# Reading an antibody interface on a DUF507 protein

One lysine, projecting from a helix, is met by both chains of the starting antibody Fv. It belongs to the target, a DUF507 domain-containing protein from unclassified Nitrospirota, whose sequence here may represent just one domain. All structures and binding effects below come from computation, and none is an experimental finding.

Target sequence: MRVSRGFVRHAAQLLVGSLQKKGMIEPPGDPGAVAGAVEKAMIDDLSVEDRLNAEVREILKAYEAEIERGRLDYHTLFSKTKQKLARERNLVL

Starting design: VH: EVQLVESGGALVQPGRSLRLSCAASGFTFSDYKMHWVRQAPGKGLEWVSGIFPDGSPIGYADSVKGRFTISRDNAKNSLYLQVNSLRAEDTALYYCVKFVLRYSYGSGQLISEAYWGQGTLVTVSS VL: DIVMTQFPLSLPVTPGEPASISCRSSQSSDDPILQIDVDWYLQKPGQSPQLLIYLNSNRASGVPDRFSGSGSGTDFTLKISRVEAEDVGVYYCMQRLYGTTFGQGTRLEIK

The predicted pose of the binder on its target:
């Protein structure tokens, strides 16, 4: 996960509080429960990306020799492979 | 705003050396690969060299191997090209280039972007 | 090393007519991960190159929809549905998977 869970928790609390102050969402009976649900959704989304990145790295191990010896661009391969996997799995990252 | 400003081009005799510089601003320079691309008068674009964020060279065009050295100073947001043993065929406008391929979260699309300086002219003539 | 070959090298066009520029790579791969993609640049007279199309078919920001790209394998095409006077310049294809390589350029001129 690219950010800490403490940072995500704080961001979720700030987001929910800001939306309530602006009247964009109605105050819930339990503001902490709404913030907790937003936090969980954010963490789940970030964790999907980390797992996707790790899978792409694993796939690209088969090409390490060509990358090290040749002029094969790792970043281009990584980006394209990541997009392909995300589309195949219907992921919105 | 990404800005790339090249300098160091000059009129020189064959066999001489120059150091080309590119001052970068508007982005986190140390996160990105950087490139030199040249264009001889009236001719096409030729990739010359590239460099990874950590300062290791990606490579060199065959026409310049052994004569040109790419480097960077991340503390100064600067890219360099040392051009030695210059030949008439090295006469060209030298561009500093940032090529970007990034994954756009939300849309799920790859986005390509390119940023070019105005170039610095090297003329090699007797 | 991969070579990108453009044709035609010179393309005189009557305003309002379509134009088509081809780019061919010297190698291909049966591995889906090692397929090349092509970016297209336009260099207008006296200017630095600017990105038109990336990854074969995506228009860069601000590029009119009369520009389109297609291709796969070794053959890639840039099309202009109706050429306008401001389209004059040199068009380059580029690949970035096997190093960075440009085609020789196609000079589009109004006749």

Numbering runs sequentially along each chain, without an antibody numbering scheme. The lysine is target K80. Nearby, light-chain loops cover target Y63 and L72, heavy K33 pairs with target D73, and CDR-H3 follows the target helix from H75 to Q83. Each variant is built on, and compared with, the best design so far.

## CDR-H3 and the light-chain loops

Heavy Y105 hydrogen-bonds to target E49 and K82 and rests on E49 and L93, while light D37 forms a salt bridge with target K80. What do heavy Y105Q and light D37A do together?

Prediction: The pair is predicted to impair binding, and the model cannot place the variant reliably. Losing the charge partner of K80 is a plausible cause, but an aromatic ring disappears at the same time.

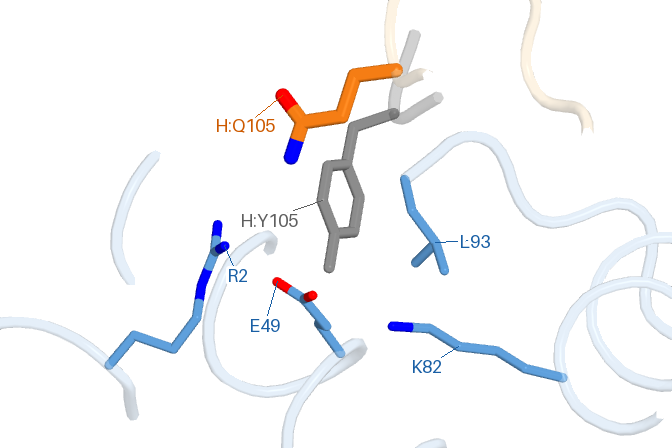
Heavy Y105Q, overlaid on the earlier design's pose near target E49, K82 and L93, with the old side chain gray, the new one orange and target residues blue. Here and below, any dashes link polar atoms that lie close in one sampled model; the text counts only contacts that most of the models share.

Light R96, in CDR-L3, only grazes target D73 and T76. How does light R96L fare?

Prediction: The mutation is predicted to be neutral and is not kept. Leucine makes the same marginal contacts, suggesting that the arginine's charge contributes little.

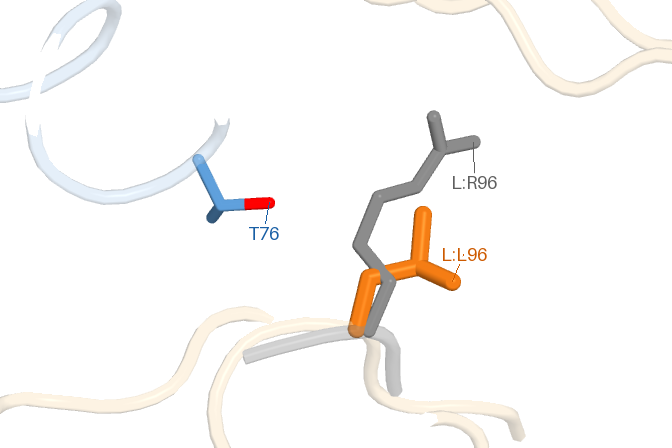
Light R96L beside target T76.

## Around target Y63, L72 and T76

Light L34 lies against target Y63 and L72, and light Y98 also leans on L72. What follows from light L34F with light Y98L?

Prediction: Predicted affinity decreases, and no dependable pose emerges. Both residues stay hydrophobic, so this patch may demand particular shapes, though either mutation could be responsible.

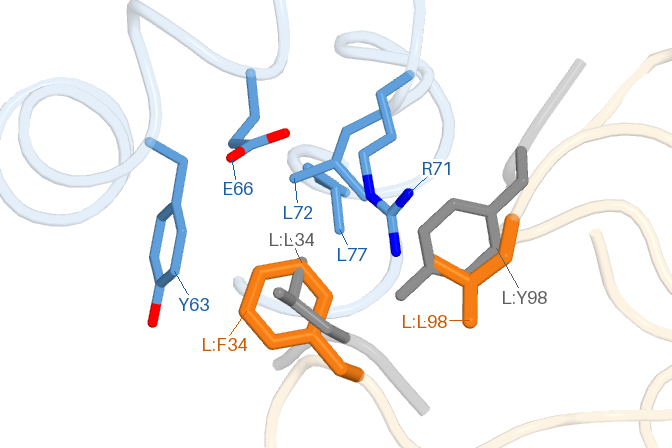
Light L34F and Y98L around target Y63, R71, L72 and L77.

Heavy G108 brushes target Q83 and R87, and light L34 covers target Y63 and L72. What if heavy G108R accompanies light L34E?

Prediction: This variant is expected to be a weaker binder, with its position on the target unresolved. Glutamate would bring charge into a hydrophobic patch, and arginine would approach the positive R87. Either could be costly.

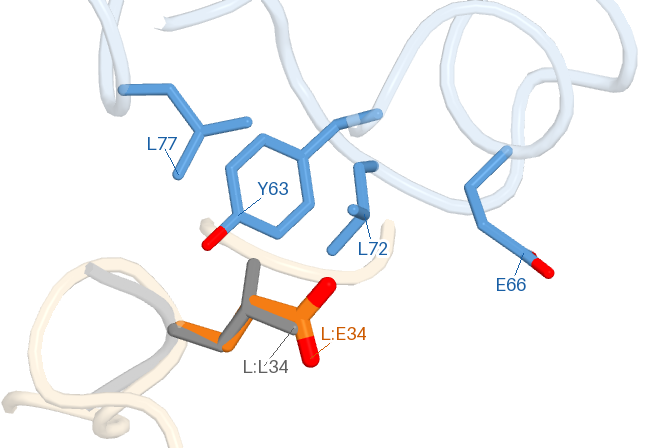
Light L34E near target Y63, E66, L72 and L77.

Heavy L101 sits on target T76 and S79, with its backbone hydrogen-bonded to H75. Light G99 has only a glancing contact with target R71. What is the effect of heavy L101R plus light G99A?

Prediction: The combination is predicted to be deleterious, and its contacts are too uncertain to read. Arginine may fit poorly against the helix, or alanine may restrict a loop that needs glycine's flexibility.

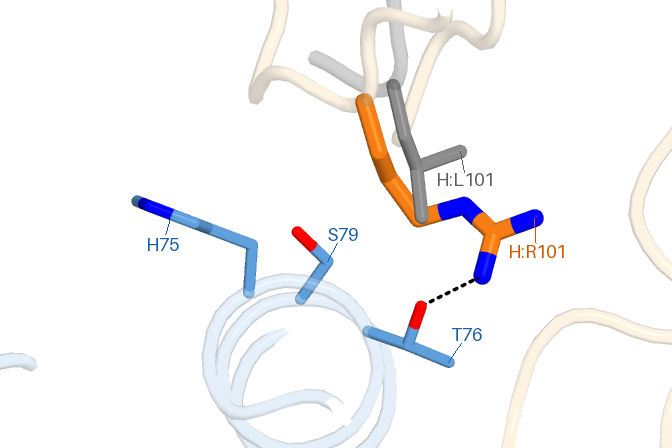
Heavy L101R next to target H75, T76 and S79.

Light D31 touches and hydrogen-bonds to target Y63, while light R96 skims target D73 and T76. How do light D31A and light R96P behave?

Prediction: Together they are predicted to be damaging, again without a trustworthy pose, so the starting design remains the best so far. Alanine cannot make the side-chain hydrogen bond. Although leucine is tolerated at light 96, proline also constrains the backbone, so both mutations are suspects.

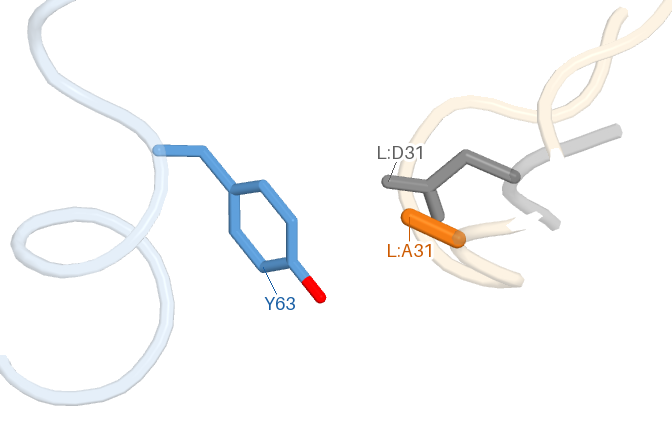
Light D31A facing target Y63.

## The heavy-chain rim and CDR-L1

Heavy F52, in CDR-H2, has no consistent target contact, and heavy Q109 just reaches target Q83 and R87. What happens with heavy F52E and heavy Q109E?

Prediction: Predicted affinity increases, and both mutations are carried forward. Heavy E109 forms a salt bridge with target R87, while heavy E52 still finds no steady partner. The new charge pair is the likelier explanation, although neither mutation is tested alone.

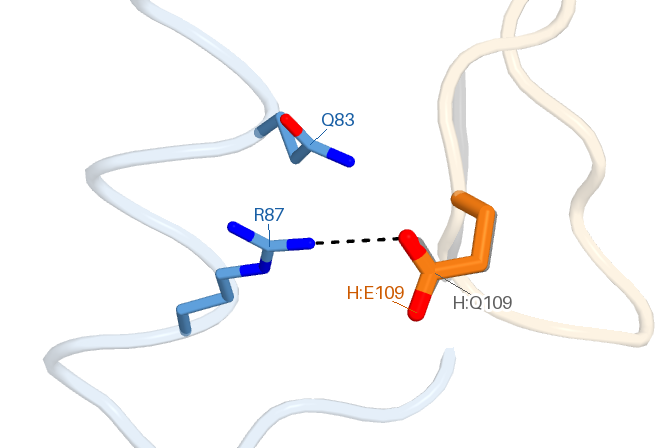
Heavy Q109E with target Q83 and R87.

Light D31 hydrogen-bonds to target Y63, and light L34 nestles against Y63 and L72. What comes of combining light D31S and light L34F?

Prediction: The variant is expected to be a much weaker binder, and the model settles on no convincing arrangement. Serine may be too short to replace aspartate, and phenylalanine too bulky to replace leucine. Each position has appeared in other unfavorable pairs, which points to a sensitive patch without identifying a single cause.

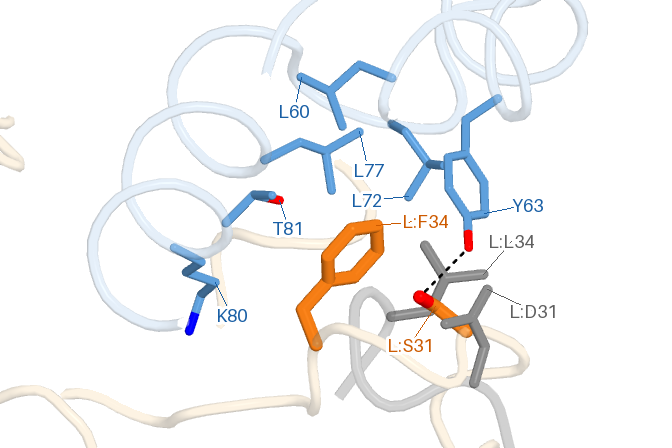
Light D31S and L34F near target Y63, L72, L77 and K80.

Heavy P57, also in CDR-H2, makes no lasting contact with the target. What does heavy P57Y do?

Prediction: It is predicted to improve binding and joins the best design so far. The tyrosine settles against target I67, E68 and Y74, probably helping by covering surface that proline does not reach. Heavy E52 now touches target Y74 but also lies near the like-charged D73. Heavy L101 gains a backbone hydrogen bond to target S79, and light D31 loses its packing against target Y63.

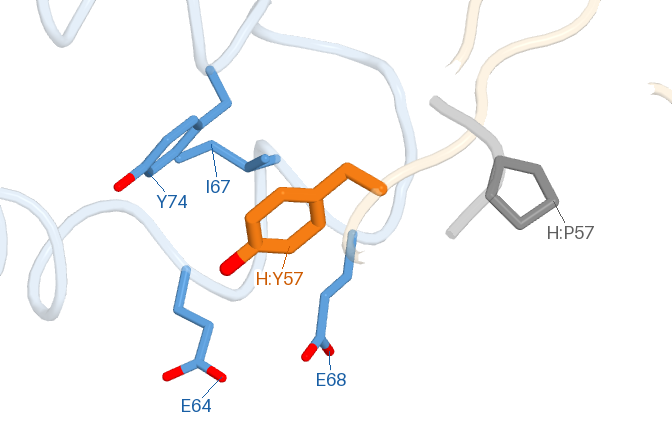
Heavy P57Y near target I67, E68 and Y74, with the earlier binder overlaid on the variant's pose.

Heavy L101 now contacts target T76 and S79, with backbone hydrogen bonds to H75 and S79. Light I33 rests on target Y63, L77 and K84. How does heavy L101Y with light I33L compare?

Prediction: The pair is predicted to be advantageous, and both mutations are kept. Heavy Y101 extends its packing to target H75 but gives up the backbone bond to S79. Light L33 exchanges target L77 for T81. Elsewhere, heavy Y103 gains a hydrogen bond to the backbone of target S79, light D31 packs against target Y63 again, and heavy Y105 slips away from target E49 and K82.

A closer fit along the helix may explain the gain, but the credit cannot be divided. If position 101 matters, a flat, uncharged ring seems to suit it better than the arginine tried earlier.

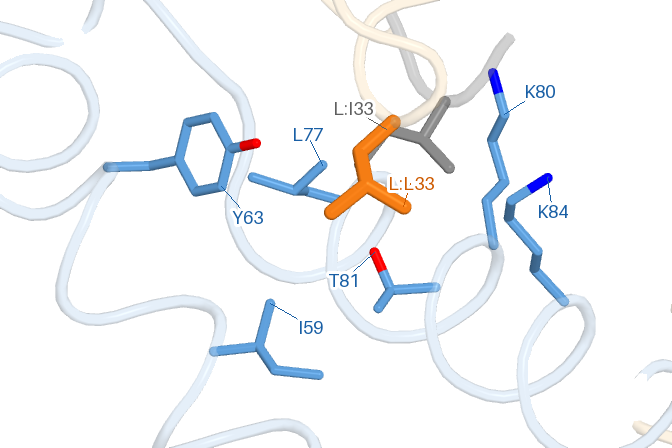
Light I33L among target Y63, L77, T81 and K84.

## Along the helix from H75 to Q83

Heavy Y103 lies on target K82, Q83 and L93 and hydrogen-bonds to the backbone of S79. Light R96 now has a backbone hydrogen bond to target T76. What do heavy Y103F and light R96T change?

Prediction: They are predicted to be tolerated, with no clear gain, and are not adopted. Heavy F103 loses the hydrogen bond and trades target L93 for A86, while light T96 keeps its backbone bond and adds a side-chain bond to target T76. Heavy Y105 returns to target E49 and K82, but heavy Y101 loses packing on target H75 and S79. These shifts may offset one another.

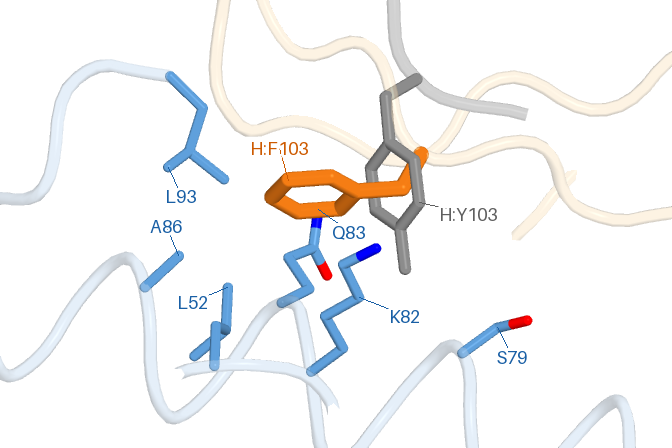
Heavy Y103F near target S79, K82, Q83, A86 and L93.

Light D37 still forms its salt bridge with target K80. What is the result of light D37Y alone?

Prediction: The mutation is predicted to impair binding. Tyrosine lies against K80 but cannot balance its charge, and light Q35 loses its backbone hydrogen bond to the same lysine. Together with the earlier variant containing light D37A, this suggests that K80 needs an acidic partner.

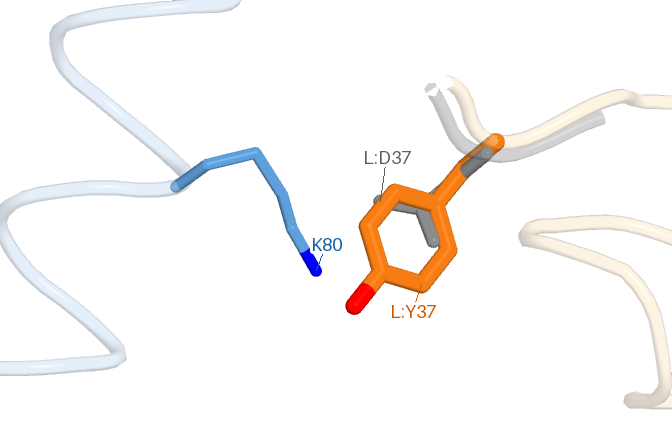
Light D37Y against target K80.

Light R96 holds target T76 through its backbone. What does light R96T do by itself?

Prediction: Predicted affinity is about the same, so arginine stays. Threonine again adds a hydrogen bond to T76, while heavy Y101 loses packing on target H75 and heavy Y103 shifts from target S79 and K82 toward A86. Since leucine is also tolerated, side-chain identity seems to matter little here, with proline a possible exception.

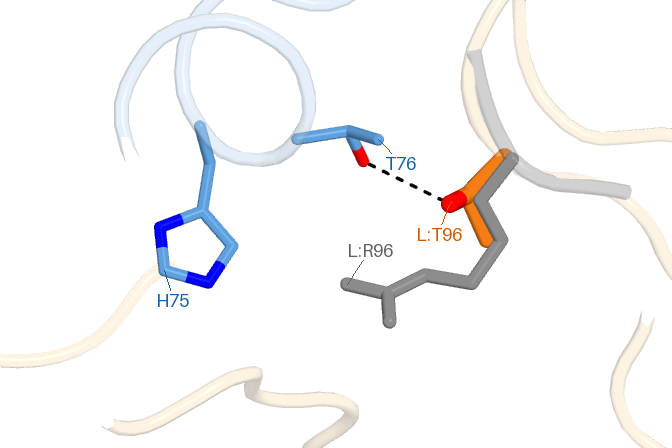
Light R96T beside target H75 and T76.

Heavy L110 fits against target S79, K80 and Q83, and light D37 pairs with K80. How do heavy L110Y and light D37E fare?

Prediction: This pair is predicted to be deleterious. Light E37 keeps the salt bridge, but heavy Y110 leaves target S79 and K80, hydrogen-bonding to K82 and resting on K82 and Q83. Heavy Y101 loses packing on target H75, and heavy Y103 moves its hydrogen bond from the backbone of target S79 to that of L93. The larger ring may disturb the fit of CDR-H3, although the longer acid could also contribute.

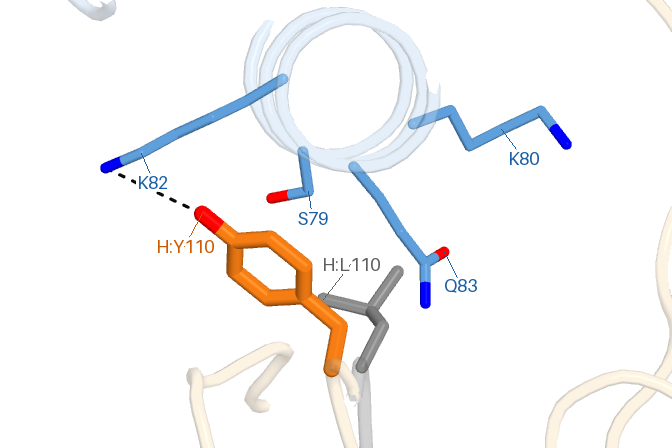
Heavy L110Y near target S79, K80, K82 and Q83.

Heavy Y105 has no persistent target contact in the best design so far. What is the effect of heavy Y105P?

Prediction: It is predicted to be neutral and is not retained. Proline also stays clear of the target, so the ring appears dispensable at this stage. That hints at light D37A as the costlier mutation in the first variant, though heavy Y105 does touch the target in the starting design.

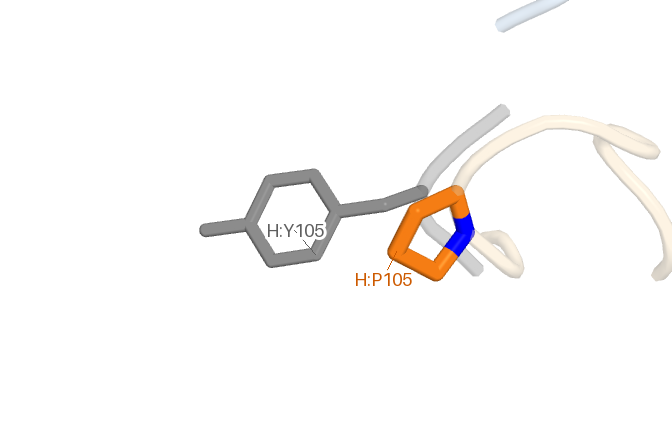
Heavy Y105P, with no target residue close enough to be drawn.

## The whole interface

The best design overall carries heavy F52E, P57Y, L101Y and Q109E, plus light I33L. It is expected to be a much stronger binder than the starting design, and its modelled interface is moderately confident.

Final design: VH: EVQLVESGGALVQPGRSLRLSCAASGFTFSDYKMHWVRQAPGKGLEWVSGIEPDGSYIGYADSVKGRFTISRDNAKNSLYLQVNSLRAEDTALYYCVKFVYRYSYGSGELISEAYWGQGTLVTVSS VL: DIVMTQFPLSLPVTPGEPASISCRSSQSSDDPLLQIDVDWYLQKPGQSPQLLIYLNSNRASGVPDRFSGSGSGTDFTLKISRVEAEDVGVYYCMQRLYGTTFGQGTRLEIK

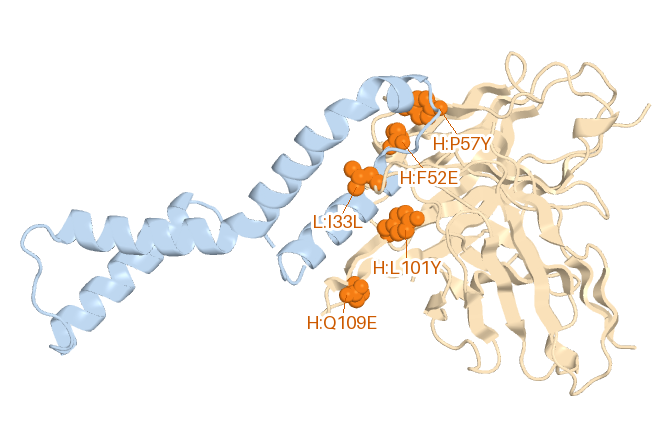
The final complex, with the target pale blue, the binder pale orange and side chains that differ from the start shown as orange spheres.

## What this target wants

The predictions favor acidic partners for the target's basic residues: aspartate at light 37 for K80 and, less directly tested, glutamate at heavy 109 for R87. Heavy K33 pairs with target D73 but is never varied.

Around target Y63, L72 and L77, they favor leucines at light 33, 34 and 97, tyrosine at light 98, and an aspartate at light 31 to hydrogen-bond with Y63. Along the helix, they favor tyrosine at heavy 101, an aromatic ring at heavy 103 and leucine at heavy 110. Tyrosine at heavy 57 is predicted to be beneficial on its own, although its contacts do not stand out in the final model. Light 96 and heavy 105 appear more permissive.

The clearest change to avoid is removing the acid that faces target K80. On the evidence of paired mutations only, the predictions also argue against bulk or charge at light 34, shortening light D31, arginine at heavy 101 or 108, and a large ring at heavy 110.